Mutating a nanobody against a DUF3883 domain-containing protein

The target, a DUF3883 domain-containing protein: MIESKAIEFVAKYYQNLGYSVIDRQKDNVGYDLLVENSIEKLHIEVKGTSGPDRRFFLSRNERRKSEEIPEWRLALVSSALSKPRMKIYTASEMERAFSFDAKCWECTENNQDTSL

The starting nanobody and first template, numbered sequentially along its chain: QVQLVESGGGLVQAGGSLRLSCAASGNISKYFLVGWYRQTPGSQRELVATIEAVDGSYAGNTNYVDSVKGRFTISGDNAKNTVYLQMSSLKPEDTAVYYCNLKEVDLDTMTAYEYWGQGTQVTVSS

Predicted starting complex, target first:
């Protein structure tokens, strides 16, 4: 809900700046939007919040893609359902601007032992 | 309404440098794209470089056409409402009229506006 509104917002924003925008959400490519003009091609990951706080969840795959994809950007839309504001970060700007806290653990039994 | 005034063009020897300025007046939103275009007679305008302002900041949002990468640098000065194109290692092929373009977006209405400067001539002699 918030995320789809944020993606729609960012898409309209770049279209209004004269870019072509291709929604890649269903293409399993690790970013949401391809934004391009005659001199650049940007791979935009979009995150949205309902309030003014700039806080979001980033999956392991999304963080890995930020490291692998040149011209990768985070577009963060705060207050997405009211009076939205937007900031855009490169991968390195994101790493400097945010604290990354783990929120879950994948737990695997060491010996794959089936004993009760 | 926004008005754009370019300056800094002129005649320069090959290998030389110039700095173009695009000064904006009037009320500008915090969300805009400035592009430098260039045009030779008989051709369409070519986009050369862009800088994006997001929430009033220019950081990290620049790009260039391949033919000028490493030679031209676009930058912004928020306090002066001015965007610069620093041109170094100039070649005769860079000779053109250079135009500043600004596209802005009002995020409350998602309305877009576009403005052009008058152009400034850059001539690079060999």

Every structure and outcome here is computed, and none comes from an experiment.

Step 1. Methionine in place of Val105 and glutamate in place of Met110, both in CDR3, are predicted to impair binding severely. The model cannot place this variant reliably. In the template, Val105 touches target Tyr13, Asn16 and Leu17, while Met110 covers target Phe9, Lys12 and Tyr13. A longer side chain or a new charge could each disturb this largely nonpolar patch.

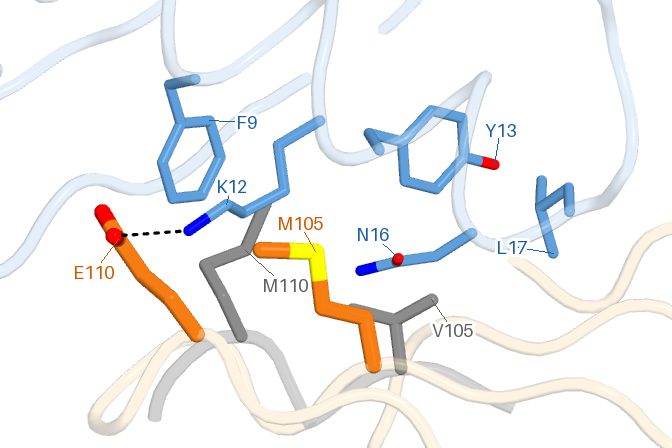
Positions 105 and 110 (old side chains gray, new methionine and glutamate orange) with target Phe9, Tyr13 and Leu17 (blue). Throughout, dashed lines are the polar contacts of just the one model drawn; the description keeps to bonds found in a majority of the models.

Step 2. Isoleucine in place of Asp55 in CDR2, with proline in place of Val105, gives what is expected to be a far weaker binder. Its position on the target is uncertain. Isoleucine cannot keep Asp55's salt bridge to target Arg85, and proline may distort CDR3 where valine meets the target helix.

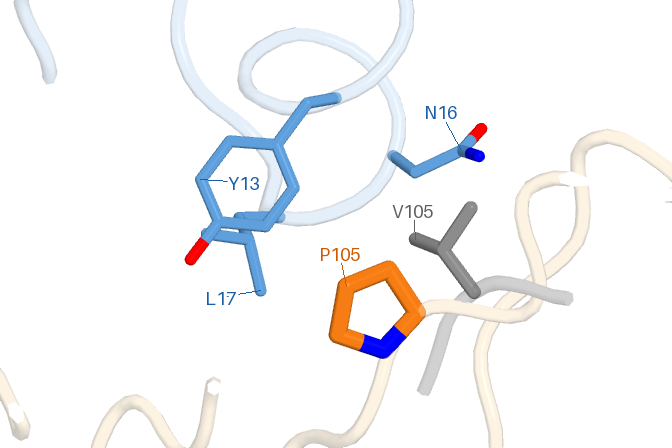
Proline in place of Val105, beside target Tyr13, Asn16 and Leu17.

Step 3. Methionine in place of Thr50 in CDR2 and isoleucine in place of Leu107 in CDR3 are predicted to improve binding. Position 50 trades a hydrogen bond to target Glu40 for packing against Ile39 and Glu40. Ile107 keeps leucine's contacts with target Phe9 and Tyr13 and also reaches Arg85. Either gain in packing could be responsible. This variant becomes the template.

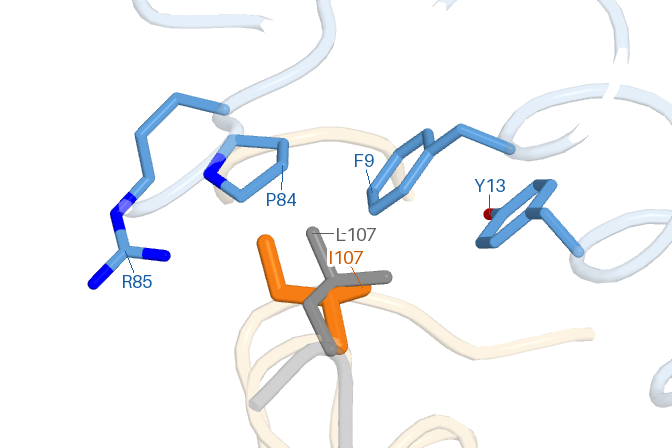
Isoleucine in place of Leu107, with target Phe9, Tyr13 and Arg85.

Step 4. Phenylalanine in place of Met50 leaves predicted binding about the same. The ring meets target Ile39 and Glu40 just as methionine does, while the binder's Glu52 loses target Tyr14 and its Ile107 loses Tyr13. Extra bulk seems to add nothing here, and Met50 stays.

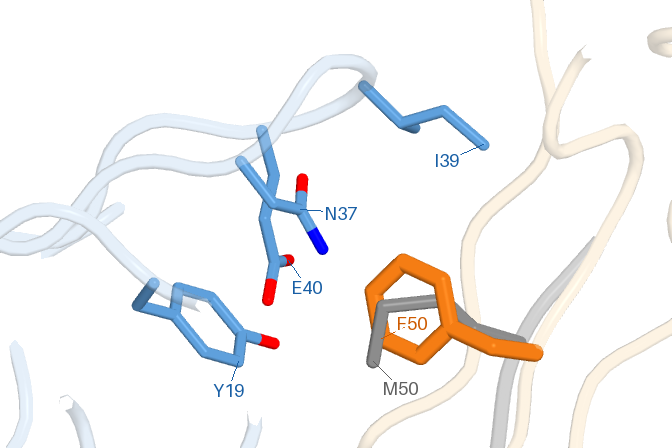
Phenylalanine in place of Met50, near target Ile39 and Glu40.

Step 5. With phenylalanine in place of Tyr31 in CDR1 and glutamine in place of Asp55, the nanobody is less likely to bind, by the model. Phe31 still rests against target Tyr13 and Met86 but, lacking a hydroxyl, loses the hydrogen bond to Met86's backbone. Gln55 bonds to that backbone yet gives up the salt bridge that Asp55 makes with target Lys87 in this template. The binder's Glu52 also loses target Tyr14. The new bond apparently cannot offset these losses.

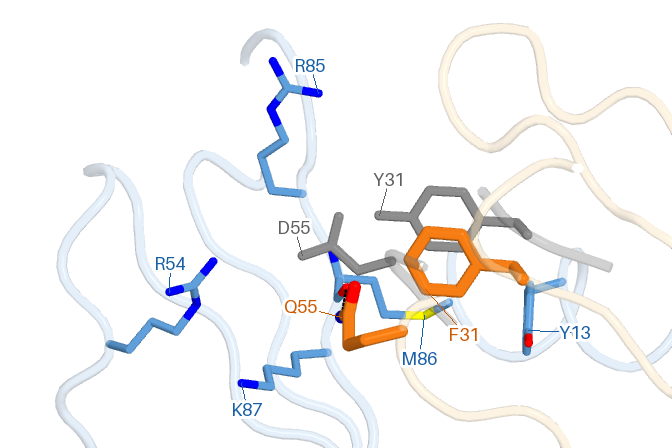
Phenylalanine in place of Tyr31 and glutamine in place of Asp55, with target Tyr13, Met86 and Lys87.

Step 6. Glutamate in place of Leu33 in CDR1 and glutamate in place of Asp108 in CDR3 are predicted to impair binding greatly. No dependable complex emerges. In the template, Leu33 lies against target Leu17 and Asp108 pairs with target Arg85. Putting a charge against leucine seems costlier than lengthening an acid, though the two mutations are not separated here.

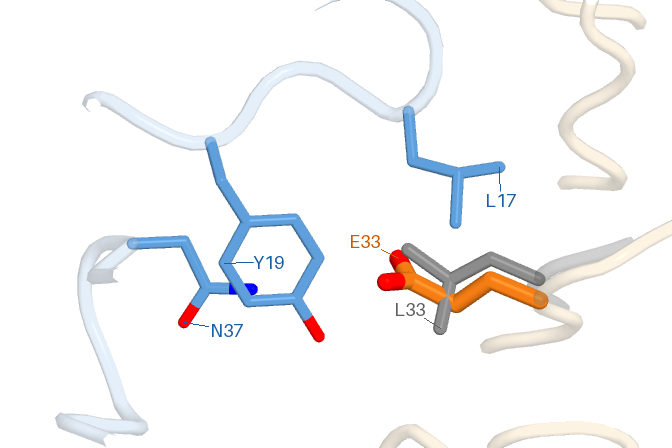
Glutamate in place of Leu33, overlaid on the template's pose near target Leu17 and Tyr19.

Step 7. Histidine in place of Leu33, with serine in place of Ile107, is expected to make a much weaker binder. His33 keeps target Leu17 and adds Tyr19, but the small, polar Ser107 retains only Phe9, dropping Tyr13 and Arg85. The binder's Glu52 and Val54 also lose target Tyr14 and Met86, respectively. Reduced nonpolar cover is a plausible cause, and histidine's polarity may contribute.

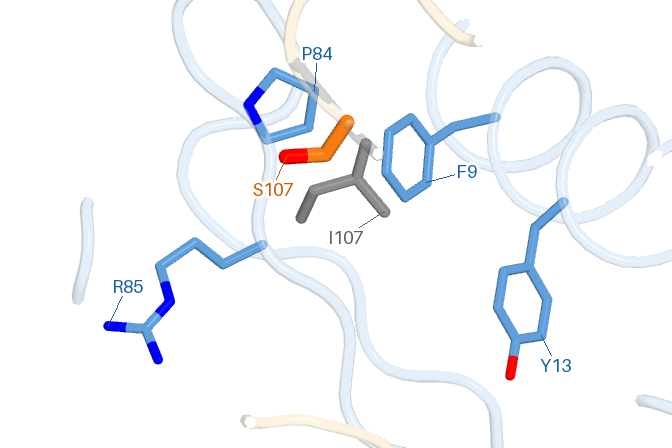
Serine in place of Ile107, with target Phe9, Tyr13 and Arg85.

Step 8. Isoleucine in place of Tyr31 and leucine in place of Met110 make the nanobody far less likely to bind, by the model. The arrangement of the complex is unresolved. Isoleucine cannot supply tyrosine's hydrogen bond to target Met86, and branched leucine may fit Phe9, Lys12 and Tyr13 less well than flexible methionine. Hydrophobicity alone appears insufficient for this pair of positions.

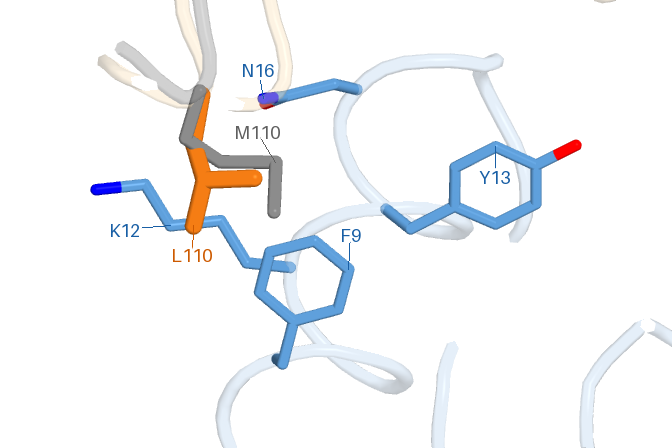
Leucine in place of Met110, beside target Phe9, Lys12, Tyr13 and Asn16.

Step 9. Threonine in place of Met50 and glutamate in place of Asp108 make little difference to predicted binding. Thr50 only grazes target Ile39 and Glu40, and the salt bridge from position 108 moves from target Arg85 to Lys83. The binder's Asp55 loses its bridge to target Lys87, and Ile107 leaves Arg85. The template is kept. Glu108 being tolerated here points to Glu33 as the trouble in step 6.

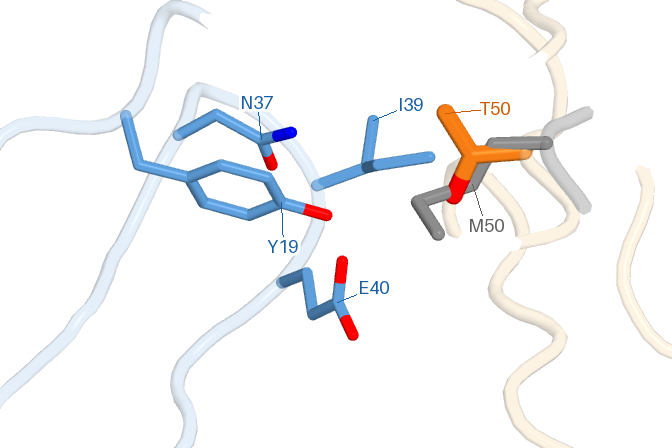
Threonine in place of Met50, near target Ile39 and Glu40.

Step 10. Tryptophan in place of Asp55 is predicted to impair binding. It touches target Lys87 but cannot form aspartate's salt bridge. Packing also lapses between the binder's Glu52, Val54 and Ile107 and target Tyr14, Met86 and Tyr13, respectively. As every uncharged replacement at 55 has accompanied a setback, this basic stretch of the target probably favors an acid.

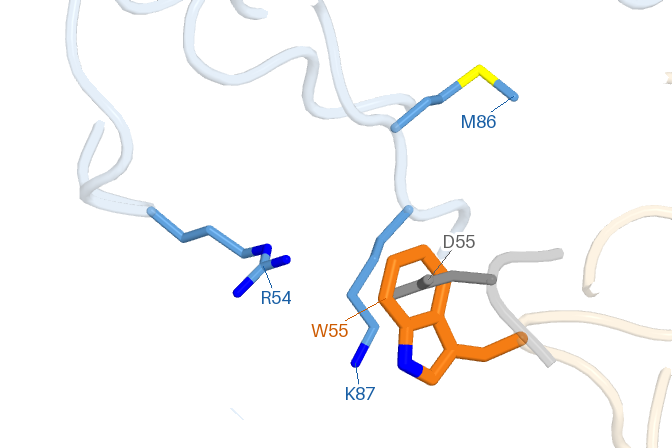
Tryptophan in place of Asp55, with target Arg54, Met86 and Lys87.

Step 11. A variant with glutamine in place of Leu33 and glutamine in place of Ala112 in CDR3 is expected to be a far weaker binder. The model finds no convincing fit. Gln33 would set a polar amide against target Leu17, and Gln112 may crowd target Asn16, which alanine touches. Suspicion falls again on polarity at 33, although that position is never mutated alone.

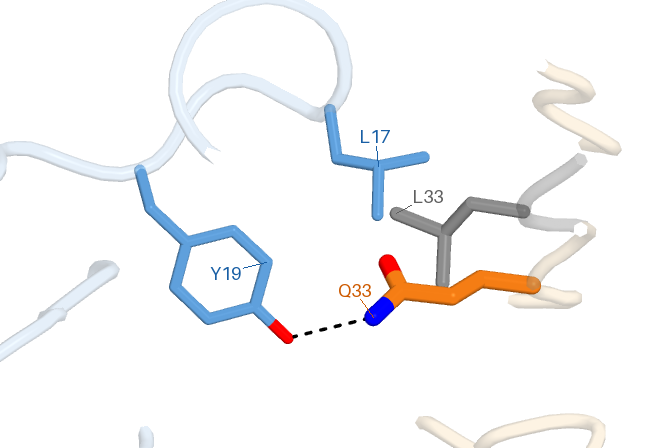
Glutamine in place of Leu33, near target Leu17 and Tyr19.

Step 12. Tyrosine in place of Phe32 in CDR1 and serine in place of Ala59 in CDR2 leave predicted binding essentially unchanged. Either ring at 32 merely brushes target Tyr13 and Leu17, and Ser59 loses alanine's faint contact with target Glu93. These residues seem too peripheral for an added hydroxyl to matter, and neither mutation is kept.

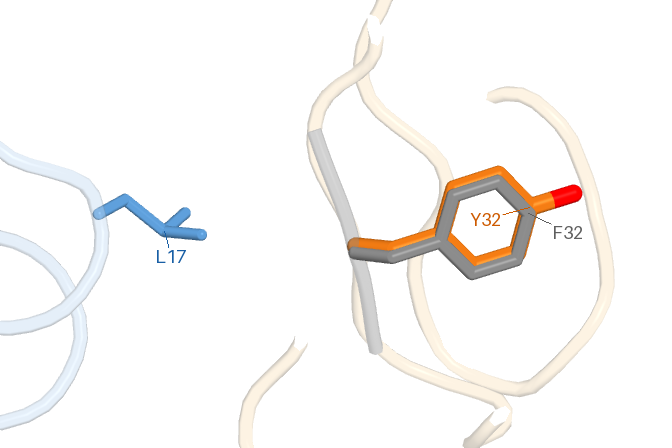
Tyrosine in place of Phe32, near target Leu17.

Step 13. Glutamine in place of Tyr31, with aspartate in place of Glu52 in CDR2, makes the nanobody less likely to bind, by the model. Gln31 keeps target Tyr13 but loses Met86. Asp52 appears too short to maintain glutamate's hydrogen bonds to target Tyr13 and Tyr14. The binder's Val54 and Asp55 also loosen their hold on the target's Met86–Lys87 strand, and a new bond from framework Asn63 to the backbone of target Ile39 does not compensate.

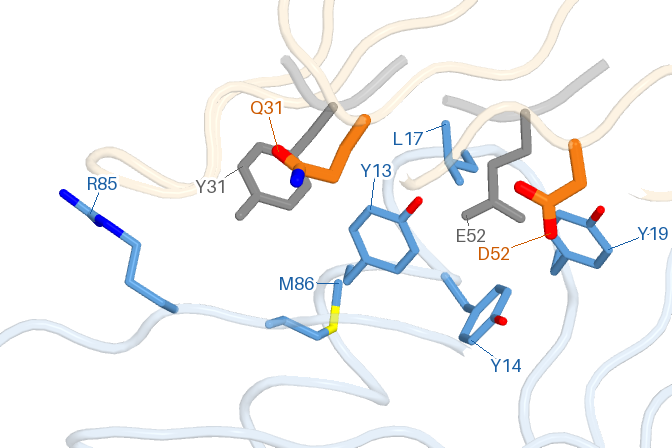
Glutamine in place of Tyr31 and aspartate in place of Glu52, with target Tyr13, Tyr14 and Met86.

Step 14. Tyrosine in place of Ala59 and aspartate in place of Glu104 in CDR3 yield what is expected to be a stronger binder. The large ring reaches target Ile88, whereas alanine hardly meets the target at all, though the binder's Ile107 slips off target Tyr13. Neither acid at 104 makes a lasting contact. Tyr59 offers the more visible explanation, but an indirect effect of Asp104 remains possible. Both join the template.

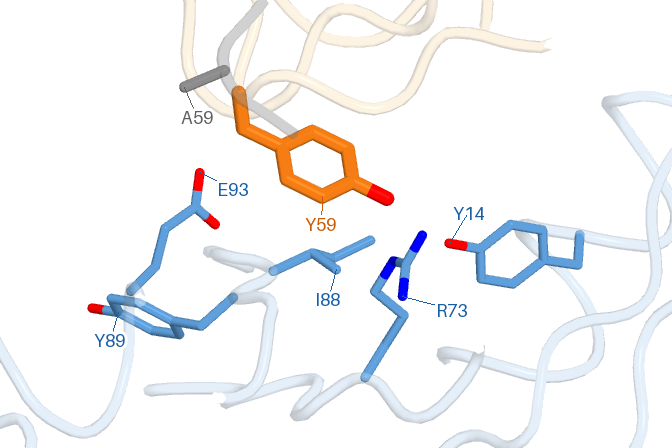
Tyrosine in place of Ala59, with target Arg73, Ile88 and Glu93.

Step 15. Phenylalanine in place of Lys103 in CDR3 is predicted to impair binding drastically. The variant cannot be positioned with any certainty. Lysine lies against target Leu17, so a nonpolar ring might seem suitable, and the contacts do not explain the result. The site may need a slender, flexible chain or its charge.

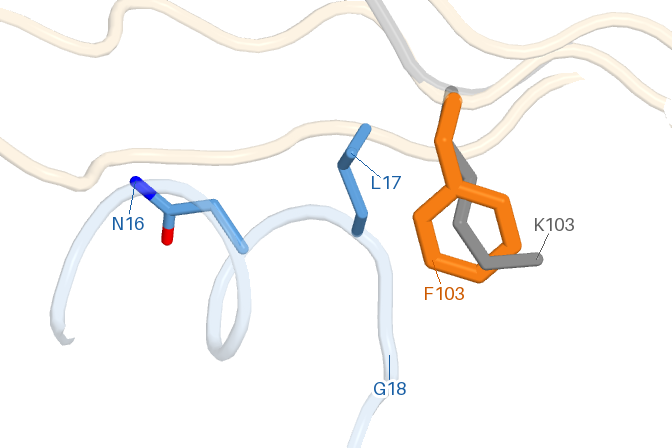
Phenylalanine in place of Lys103, overlaid on the template's pose near target Asn16, Leu17 and Gly18.

Step 16. Histidine in place of Glu52 makes the nanobody more likely to bind, by the model. It preserves the hydrogen bond to target Tyr13 and the packing against Tyr13 and Tyr14, and adds Leu17. The binder's Ile107 regains target Tyr13, while its Asn61 loses a hydrogen bond to target Arg73. A ring that both packs and hydrogen-bonds probably suits this aromatic site better than either acid. His52 is carried forward.

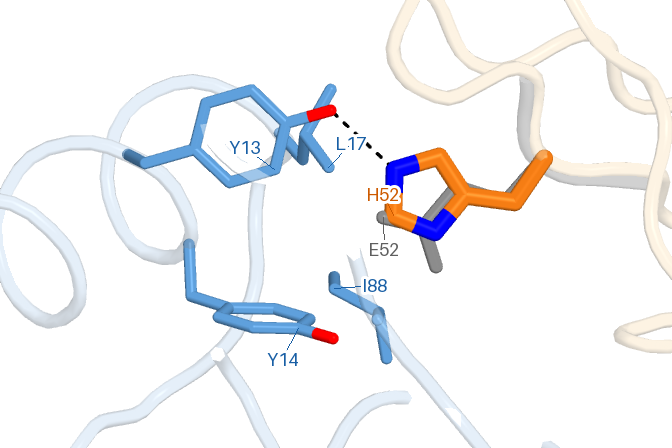
Histidine in place of Glu52, with target Tyr13, Tyr14 and Leu17.

The best design overall carries Met50, His52, Tyr59, Asp104 and Ile107. Its interface is modelled with confidence, and it is expected to be a far stronger binder than the starting nanobody.

Its sequence: QVQLVESGGGLVQAGGSLRLSCAASGNISKYFLVGWYRQTPGSQRELVAMIHAVDGSYYGNTNYVDSVKGRFTISGDNAKNTVYLQMSSLKPEDTAVYYCNLKDVDIDTMTAYEYWGQGTQVTVSS

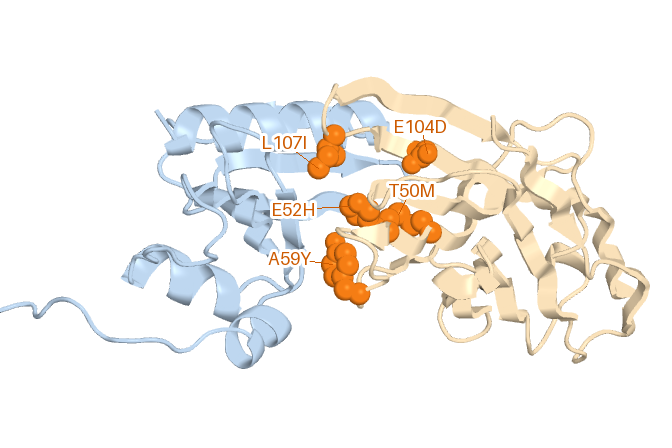
The final complex, with the target pale blue, the binder pale orange and the mutated side chains as orange spheres.

The predictions favor a binder that covers the target's helical face of Phe9, Tyr13, Asn16 and Leu17 with nonpolar side chains, here Leu33, Val105, Ile107 and Met110, alongside Lys103 and a small Ala112. They favor rings that also hydrogen-bond: His52 at target Tyr13 and Tyr14, and Tyr31 at target Met86. Along the target's strand, Val54 covers Met86 to Ile88 while an acidic Asp55 pairs with Arg85 and Lys87. At the edges, Tyr59 finally settles against target Glu93, and position 50 accepts varied side chains beside target Ile39 and Glu40.

The model disfavors an uncharged residue at binder position 55 and phenylalanine at 103. On the less certain evidence of paired mutations, it also argues against polar residues at 33 or 107, a shorter acid at 52, and replacing Tyr31, Val105 or Met110.